User: The target is a Pseudomonas diguanylate cyclase, possibly just one domain of it: MALLMLDIDRFKLINDNWGHSTGDEVLKHLATLCSALVRPQDLMARYGGEEFCVLMPGIGIEQASVMAETLRAAVAQSVCLPNPQTMLSTAPSPEVRLTISIGVAELLQDDCHSLEELVARADRRLYAAKQNGRNQVVADDALVAMRQT

The starting minibinder is: MTIEEHVENFRKFLKILVEDGLLTKEEAEGFLKDFRAEMEEAERNGEKNIAKFLMGQVLVYFIKRGDPKSLAEAYERFLAQ

Computed backbone of the complex, before any changes:
């Protein structure tokens, strides 16, 4: 049982530059694109304002990481075409391009004793993905072994 | 799958949650009513692949309540049917 935590990179800038109506269309674009790519047995949900989760039964961390990379690459290559009638008049483009960052955890391999621990593990890895420059997947804990820290 | 097929599939999952004591029958009926209404709205708007999102809202509900491993086990039993 694997979990993906996804977050839209720089979503505040999308809202600030295109407006919240366009931000809502971007959320719908992400939902539609990712739903078409995950397995039939996978569950998706909006976890927060710009965060999504994917529950993936019956697979380990490696297979979940391959799916996470598939989603990341598909979003990075996609273009959202929001309603021009509802976007801000100062919007920089009629198109919105976006990326996502993803944290991946697996219930058994990460020794989680609850779904809350699984979510917390994936969420920590999502933060690492953002700290490492966004638009990437993190599927295990960052090992920081700086010799001369 | 049709809307009715999706509704029946979700009903089977919710029934497991009620039998396990994770939901009341009343709570399950509420989830099912909302699921049907949103599936009908999505069809009118030409939206696809919304069923797994609507089922996934049950996941978020339980994660926020703090009953998380029982839900994962119940979902695995549902898929094995």
């Amino acid at each position: 049982m694997a979990l993906l935590m996804l977050d839209i990179d720089r979503f505040k800038l999308i809202n600030d530059n295109w407006g919240h109506s366009t931000g809502d269309e971007v959320l719908k674009h992400l939902a539609t694109l990712c739903s078409a790519l995950v397995r039939p047995q996978d569950l998706m949900a909006r976890y927060g304002g710009e965060e999504f989760c994917v529950l993936m039964p019956g697979i380990g961390i490696e297979q979940a990481s391959v799916m996470a990379e598939t989603l990341r690459a598909a979003v990075a290559q996609s273009v959202c075409l929001p309603n021009p009638q509802t976007m801000l008049s100062t919007a920089p483009s009629p198109e919105v391009r976006l990326t996502i960052s993803i944290g991946v955890a697996e219930l058994l391999q990460d020794d989680c004793h609850s779904l809350e621990e699984l979510v917390a593990r994936a969420d920590r890895r999502l933060y690492a993905a953002k700290q490492n420059g966004r638009n990437q997947v993190v599927a295990d804990d960052a090992l920081v072994a700086m010799r001369q820290t | 799958m049709t809307i009715e097929e999706h509704v029946e599939n979700f009903r089977k999952f919710l029934k497991i949650l009620v039998e396990d004591g994770l939901l009341t029958k009343e709570e399950a009926e509420g989830f099912l009513k909302d699921f049907r209404a949103e599936m009908e709205e999505a069809e009118r708007n030409g939206e696809k692949n919304i069923a797994k999102f609507l089922m996934g809202q049950v996941l978020v509900y339980f994660i926020k309540r703090g009953d998380p491993k029982s839900l994962a086990e119940a979902y695995e039993r549902f898929l094995a049917q």

Model: Every structure and effect on binding described here comes from computation, with no experiment behind it.

User: What does K69R/Y75R do to the starting binder, our template?

Model: Predicted binding is reduced. The binder's Tyr75 lay against target Leu43 and Pro57 and hydrogen-bonded to the Gln41 backbone, while its Lys69 touched target His113. Neither arginine finds a steady partner, and the binder shifts. A charged group probably suits that largely nonpolar patch poorly, though either mutation could contribute.

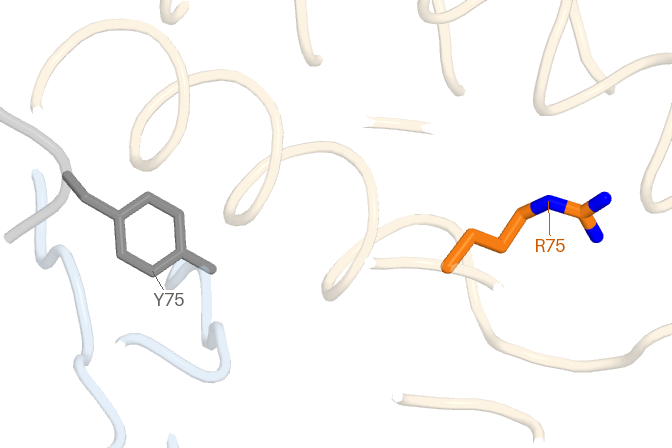
Y75R, with the old binder overlaid on the new pose and no target residue close enough to draw; close-ups show old side chains in gray, new ones in orange and target residues in blue. Here and below, any dashes link polar atoms that lie close in one sampled model; some don't hold up in repeat predictions, and the text doesn't count them.

User: And K52L/L59V, both in helix 3?

Model: This mutant ranks lower. The binder's Lys52 hydrogen-bonded to the backbone of target Arg39, which a leucine side chain cannot do, and its backbone link to Met44 disappears too. Binder Val59 still reaches target Leu55, so the lost polar contacts seem the likelier cause.

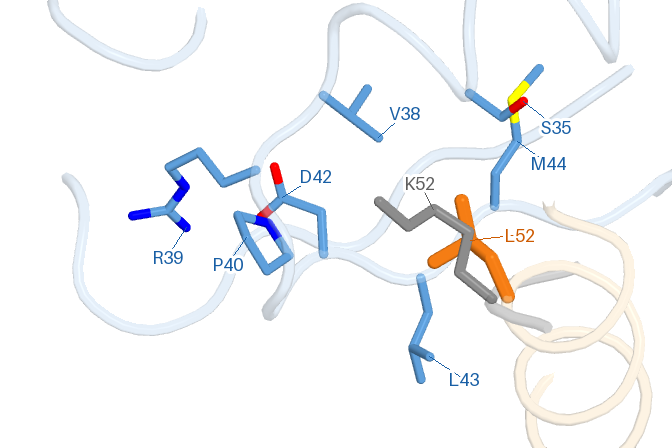
K52L beside target Ser35, Val38, Arg39 and Met44.

User: How does V60I/Y75L compare?

Model: Predicted binding is essentially unchanged, so the template stays. The binder's larger Ile60 keeps target Tyr47 and adds Ala45. Its Leu75 loses the tyrosine's hydrogen bond but still covers target Leu43, suggesting that nonpolar bulk does part of this position's job.

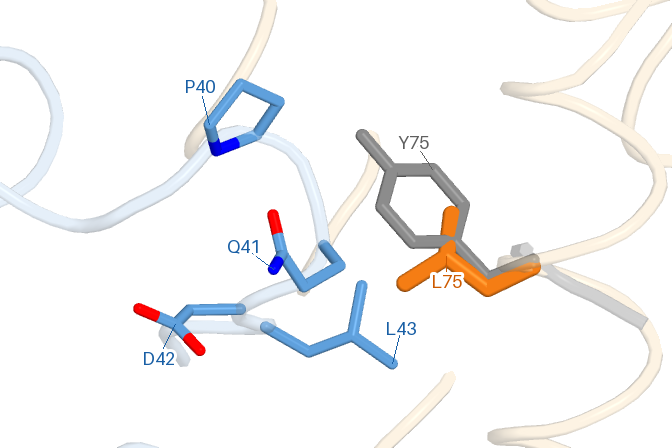
Y75L near target Gln41 and Leu43, with the old binder overlaid on the new pose.

User: What about I16E/E76K?

Model: The modelled interface improves, and this becomes the template. Neither new side chain touches the target steadily; binder Glu76 had rested against target Met1. The binder settles differently, bringing its Phe53 and Gln57 against target Arg46 and its Leu59 against Leu43. The benefit may come from this repositioning, but the contacts don't reveal which mutation drives it.

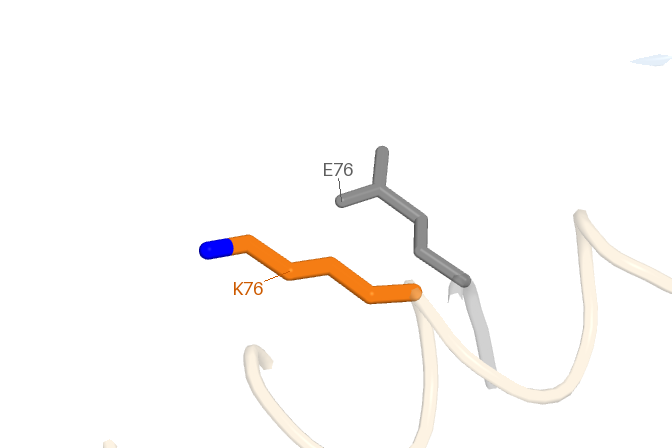
E76K, with the old binder overlaid on the new pose and no target residue near enough to show.

User: What happens with K64V/L71G?

Model: There is a large predicted loss, with no reliable placement of the binder. In the template, Lys64 lies along target Tyr47 and hydrogen-bonds to its backbone, while binder Leu71 meets target Leu115. Valine cannot make that side-chain bond, and glycine removes the nonpolar contact and may loosen helix 4.

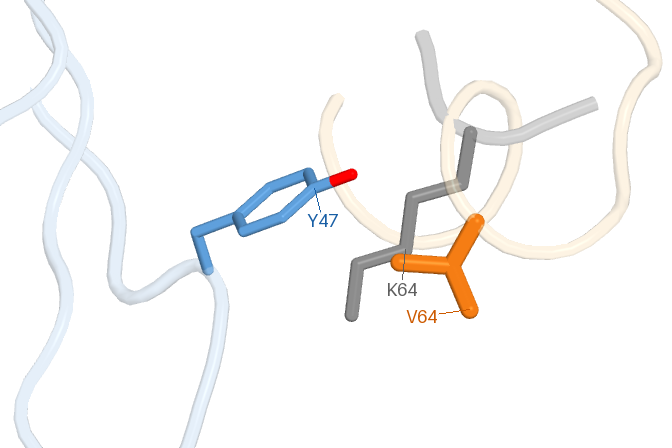
K64V next to target Tyr47.

User: And K52V/L59Y?

Model: The mutant ranks far lower, and its position on the target is uncertain. Binder Lys52 only grazes target Pro40 in this template, whereas binder Leu59 sits against target Leu43. Tyrosine may be too bulky there, and valine favors helices less than lysine does.

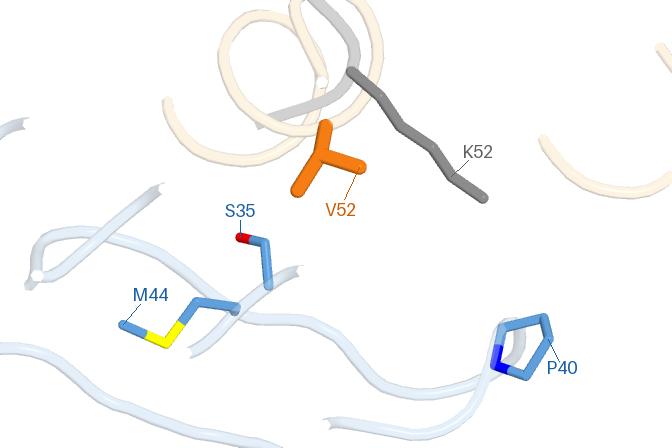
K52V near target Ser35, Pro40 and Met44, with the mutant overlaid on the template's pose.

User: What if both new residues are tyrosines, F53Y/K64Y?

Model: The modelled interface deteriorates sharply, leaving no trustworthy arrangement. The binder's Phe53 nestles among target Ala31, Met44, Ala45, Arg46 and Phe52, and tyrosine adds a hydroxyl to that mostly nonpolar site. At binder position 64, a rigid ring replaces the flexible lysine that reached target Tyr47. This pair alone cannot separate the effects.

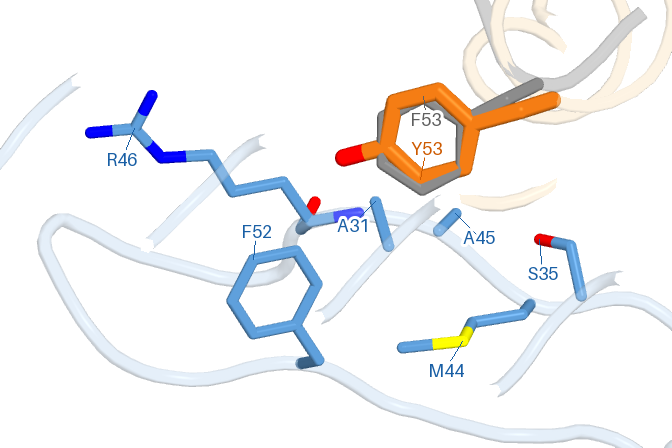
F53Y among target Ala31, Met44, Ala45, Arg46 and Phe52.

User: How does D67V/Y75A fare?

Model: Predicted binding is greatly reduced, and no dependable complex emerges. Binder Asp67, in a loop, only brushes target Leu115. Binder Tyr75 does much more, covering target Leu43 and Leu55 and hydrogen-bonding to the Gln41 and Leu43 backbones. Alanine offers neither bulk nor a hydroxyl, making it the stronger suspect.

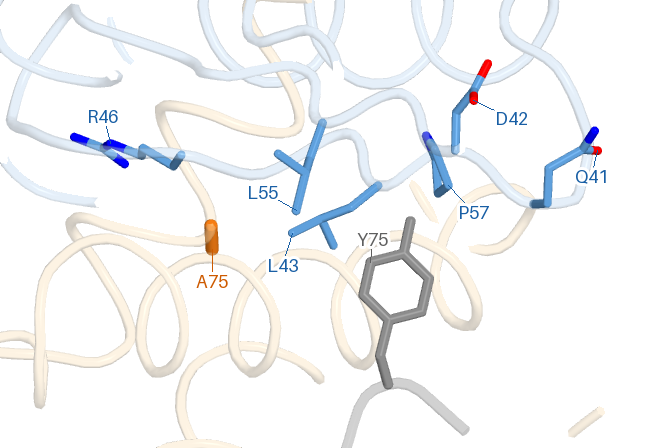
Y75A near target Gln41, Leu43 and Leu55, with the mutant overlaid on the template's pose.

User: What comes of Q57Y/R65Q?

Model: The modelled interaction gets much weaker, with no convincing binding position. The binder's Gln57 rests on target Ala45 and Arg46 and hydrogen-bonds to the Arg46 backbone, a geometry tyrosine is unlikely to reproduce. Binder Arg65 only skims target Glu116, though removing its charge could also matter.

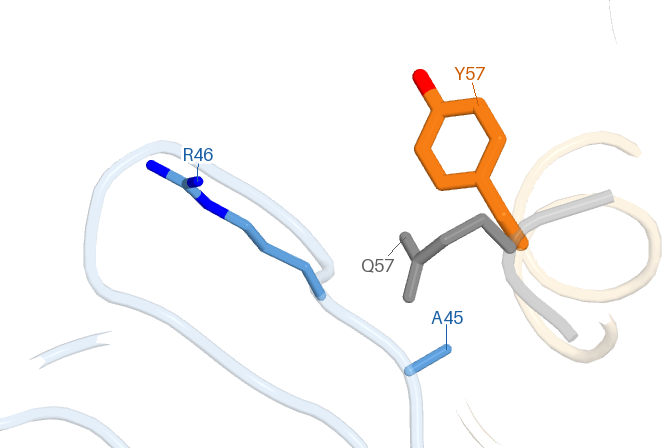
Q57Y beside target Ala45 and Arg46.

User: And F53Y paired differently, as E41D/F53Y?

Model: It ranks about level with the template, which stays. Binder Glu41 sat near the like-charged target Asp24, whereas Asp41 forms a salt bridge with target Lys28. Binder Tyr53 keeps target Ala31, Met44 and Ala45 but loses Arg46 and Phe52. These effects may cancel. Tyrosine can evidently be accommodated, which casts more suspicion on K64Y in the earlier pair.

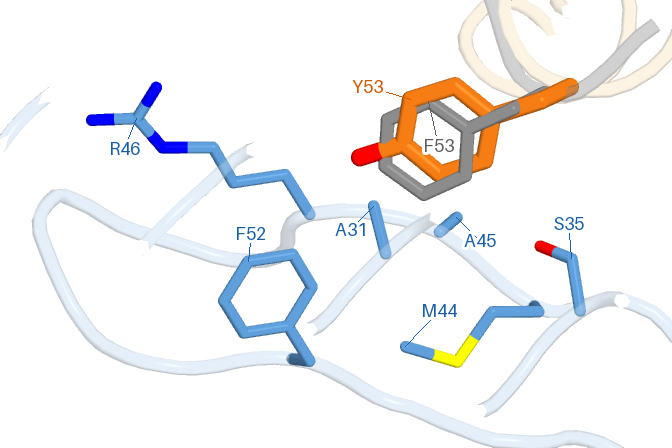
F53Y with target Ala31, Met44, Ala45, Arg46 and Phe52 around it.

User: Does K64R/Y75W, keeping one residue basic and the other aromatic, change anything?

Model: It ranks far lower and cannot be placed reliably. Arginine has a broader tip than the binder's Lys64, which bonds to target Tyr47. Tryptophan is larger than binder Tyr75 and lacks its hydroxyl for the backbone around target Leu43. Shape probably matters as well as chemical class at one or both sites.

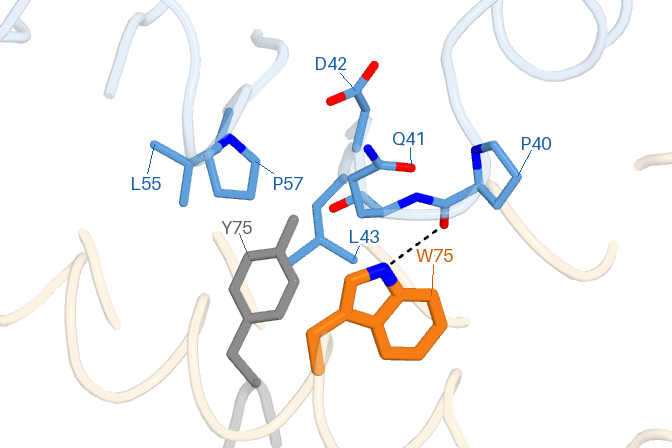
Y75W near target Gln41, Leu43, Leu55 and Pro57.

User: What about F53K/F62L?

Model: A large predicted loss follows, without a credible complex. Lysine puts a charge where the binder's Phe53 ring fitted against target Met44 and Phe52, and burying a charge is usually costly. Binder Phe62 hardly meets target Leu115, but shrinking it might disturb the binder's own core.

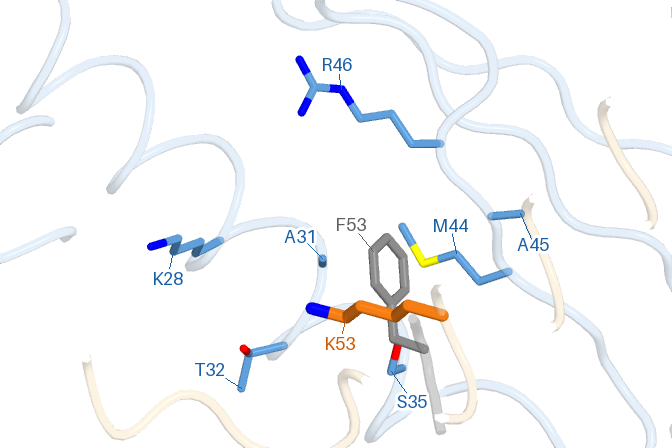
F53K among target Ala31, Met44, Ala45 and Arg46.

User: And E47D/I63K?

Model: Predicted binding is sharply reduced, and the binder has no well-defined position. Aspartate shortens the binder's Glu47, which reaches from a loop to target Lys28. Binder Ile63 lightly touches target Leu43, Tyr47, Leu55, Leu115 and Val119, hydrophobic surroundings that would probably accommodate lysine's charge poorly.

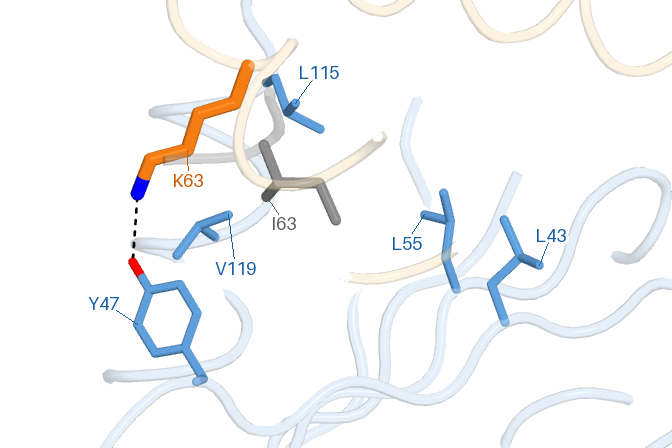
I63K facing target Leu43, Tyr47, Leu55, Leu115 and Val119.

User: How does E38L/F53E turn out?

Model: The modelled interaction becomes far weaker, again with no reliable placement. Binder Glu38 has only a glancing contact with target Lys28, while glutamate at binder position 53 removes the ring beside target Met44 and Phe52. Mutants with either charge here fare badly, suggesting a preference for an uncharged ring, although each carries a second mutation.

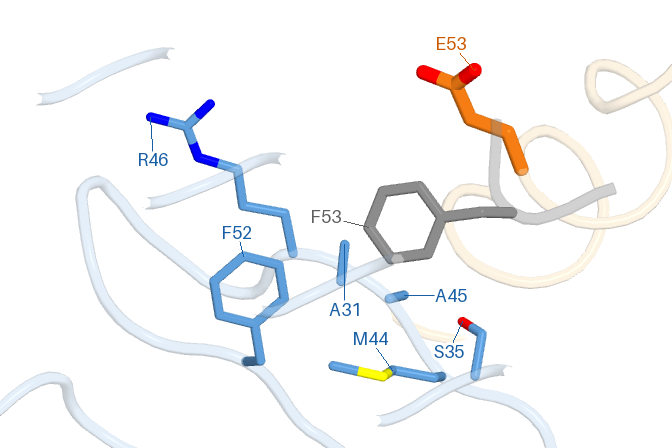
F53E amid target Ala31, Met44, Ala45, Arg46 and Phe52.

User: What does E38K/L79F do?

Model: The modelled interface deteriorates markedly. Binder Phe79 touches target Gln41 just as leucine did, and binder Lys38 has no steady partner. However, the binder's Tyr75 loses both its packing and its hydrogen bond with target Leu43. The larger ring a helical turn away may displace it, and reversing a charge near target Lys28 may add to the cost.

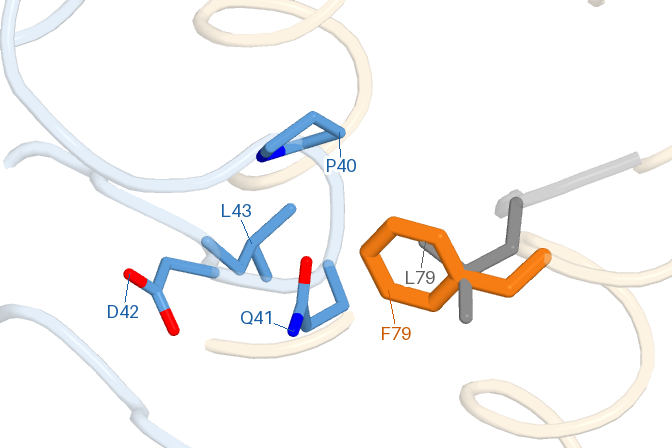
L79F near target Pro40, Gln41, Asp42 and Leu43.

User: And E19D/N49V?

Model: This mutant ranks higher and takes over as the template. Binder position 19 lies in helix 1 and position 49 in a loop, and neither touches the target steadily before or after. The contacts do not explain the predicted gain.

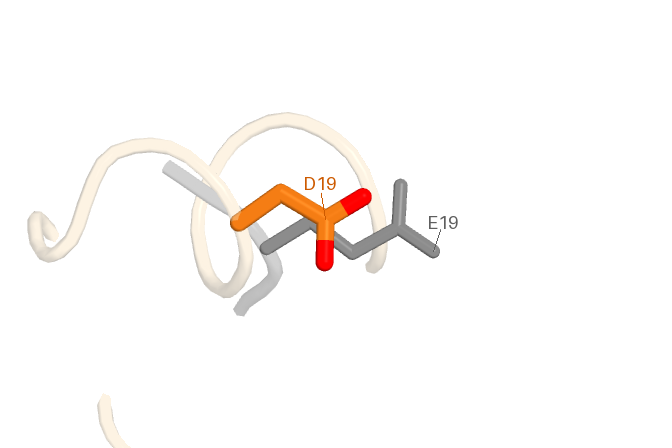
E19D, with no target residue close enough to appear.

User: What is the effect of K64Q/L71N?

Model: Predicted binding is much reduced. Binder Gln64 keeps the hydrogen bond to target Tyr47 but no longer packs against it. Binder Asn71 trades leucine's nonpolar contact with target Leu115 for a hydrogen bond to Glu116. The binder shifts, and its Tyr75 loses its bonds to the target's Gln41 and Leu43 backbones, apparently more than the new bond can offset.

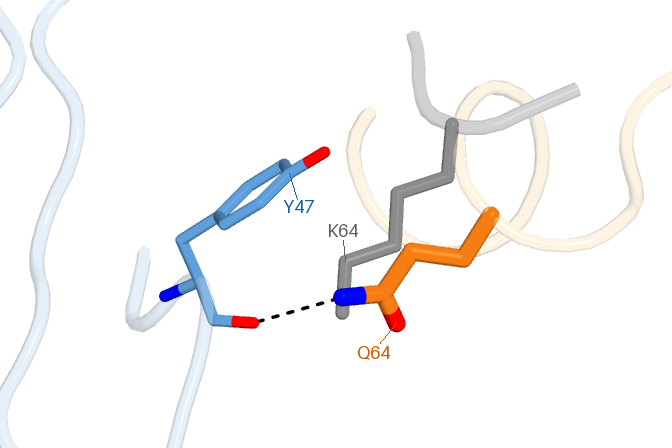
K64Q beside target Tyr47.

User: And K64Q/F78W?

Model: It ranks far below the template, even though binder Gln64 both bonds to and packs against target Tyr47. Binder Phe78 rested on target Leu43, but Trp78 lies by Ala31 and Arg46 in a rearranged complex, and the salt bridge from binder Glu47 to target Lys28 is gone. The bigger ring may not fit the original site, though K64Q could share the blame.

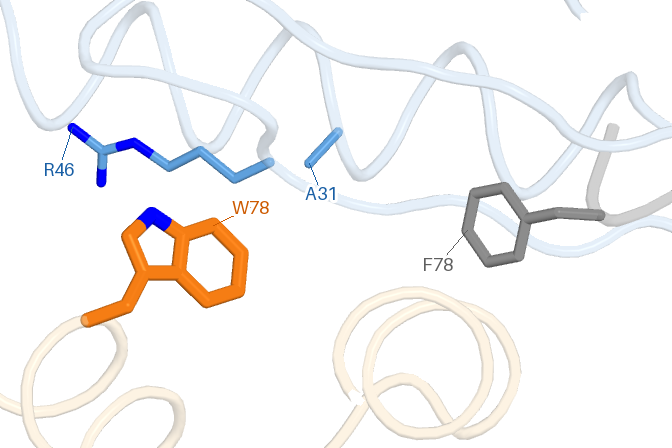
F78W near target Ala31 and Arg46, with the old binder overlaid on the new pose.

User: Which design is best overall?

Model: The one carrying I16E/E19D/N49V/E76K, which ranks far above the start and has a confidently predicted interface: MTIEEHVENFRKFLKELVDDGLLTKEEAEGFLKDFRAEMEEAERNGEKVIAKFLMGQVLVYFIKRGDPKSLAEAYKRFLAQ

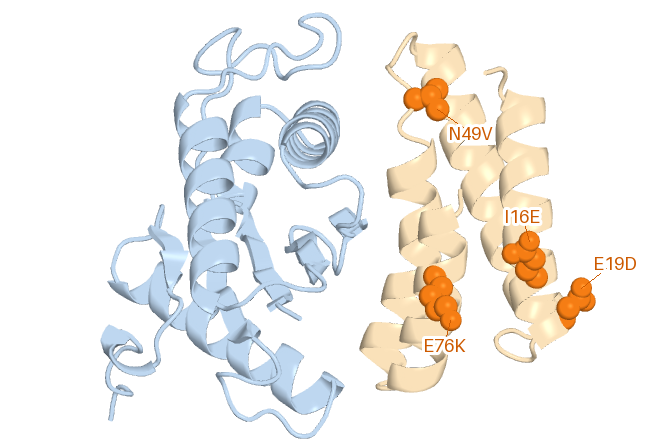
The whole final complex, with the target in pale blue, the binder in pale orange and side chains that differ from the start as orange spheres.

User: What does this target want from a binder?

Model: The predictions favor hydrophobic cover for the target's exposed strands, pinned by hydrogen bonds to its backbone. On binder helix 3, that means an uncharged ring, Phe53, against target Met44 and Phe52, and medium-sized aliphatic residues at 59, 60 and 63 toward Leu43 and Tyr47. Binder Gln57 and Lys64 supply long polar side chains for the target's Arg46 and Tyr47 backbones, and every mutant replacing either ranks far lower.

On helix 4, they favor Tyr75, which combines packing with backbone bonds around target Leu43, although leucine is tolerated alongside V60I in the starting design. Binder Leu71 covers target Leu115, and binder Phe78 rests on target Leu43. At the edge, binder Glu47 pairs with target Lys28.

They disfavor charges at binder positions 53, 63 and 75, stripping away the bulk at 71 or 75, and larger rings at 59, 75, 78 or 79. Since the mutations come in pairs, these preferences are inferences. All the retained mutations lie outside steady contact with the target, so the predictions favor preserving the central contacts while varying the residues around them.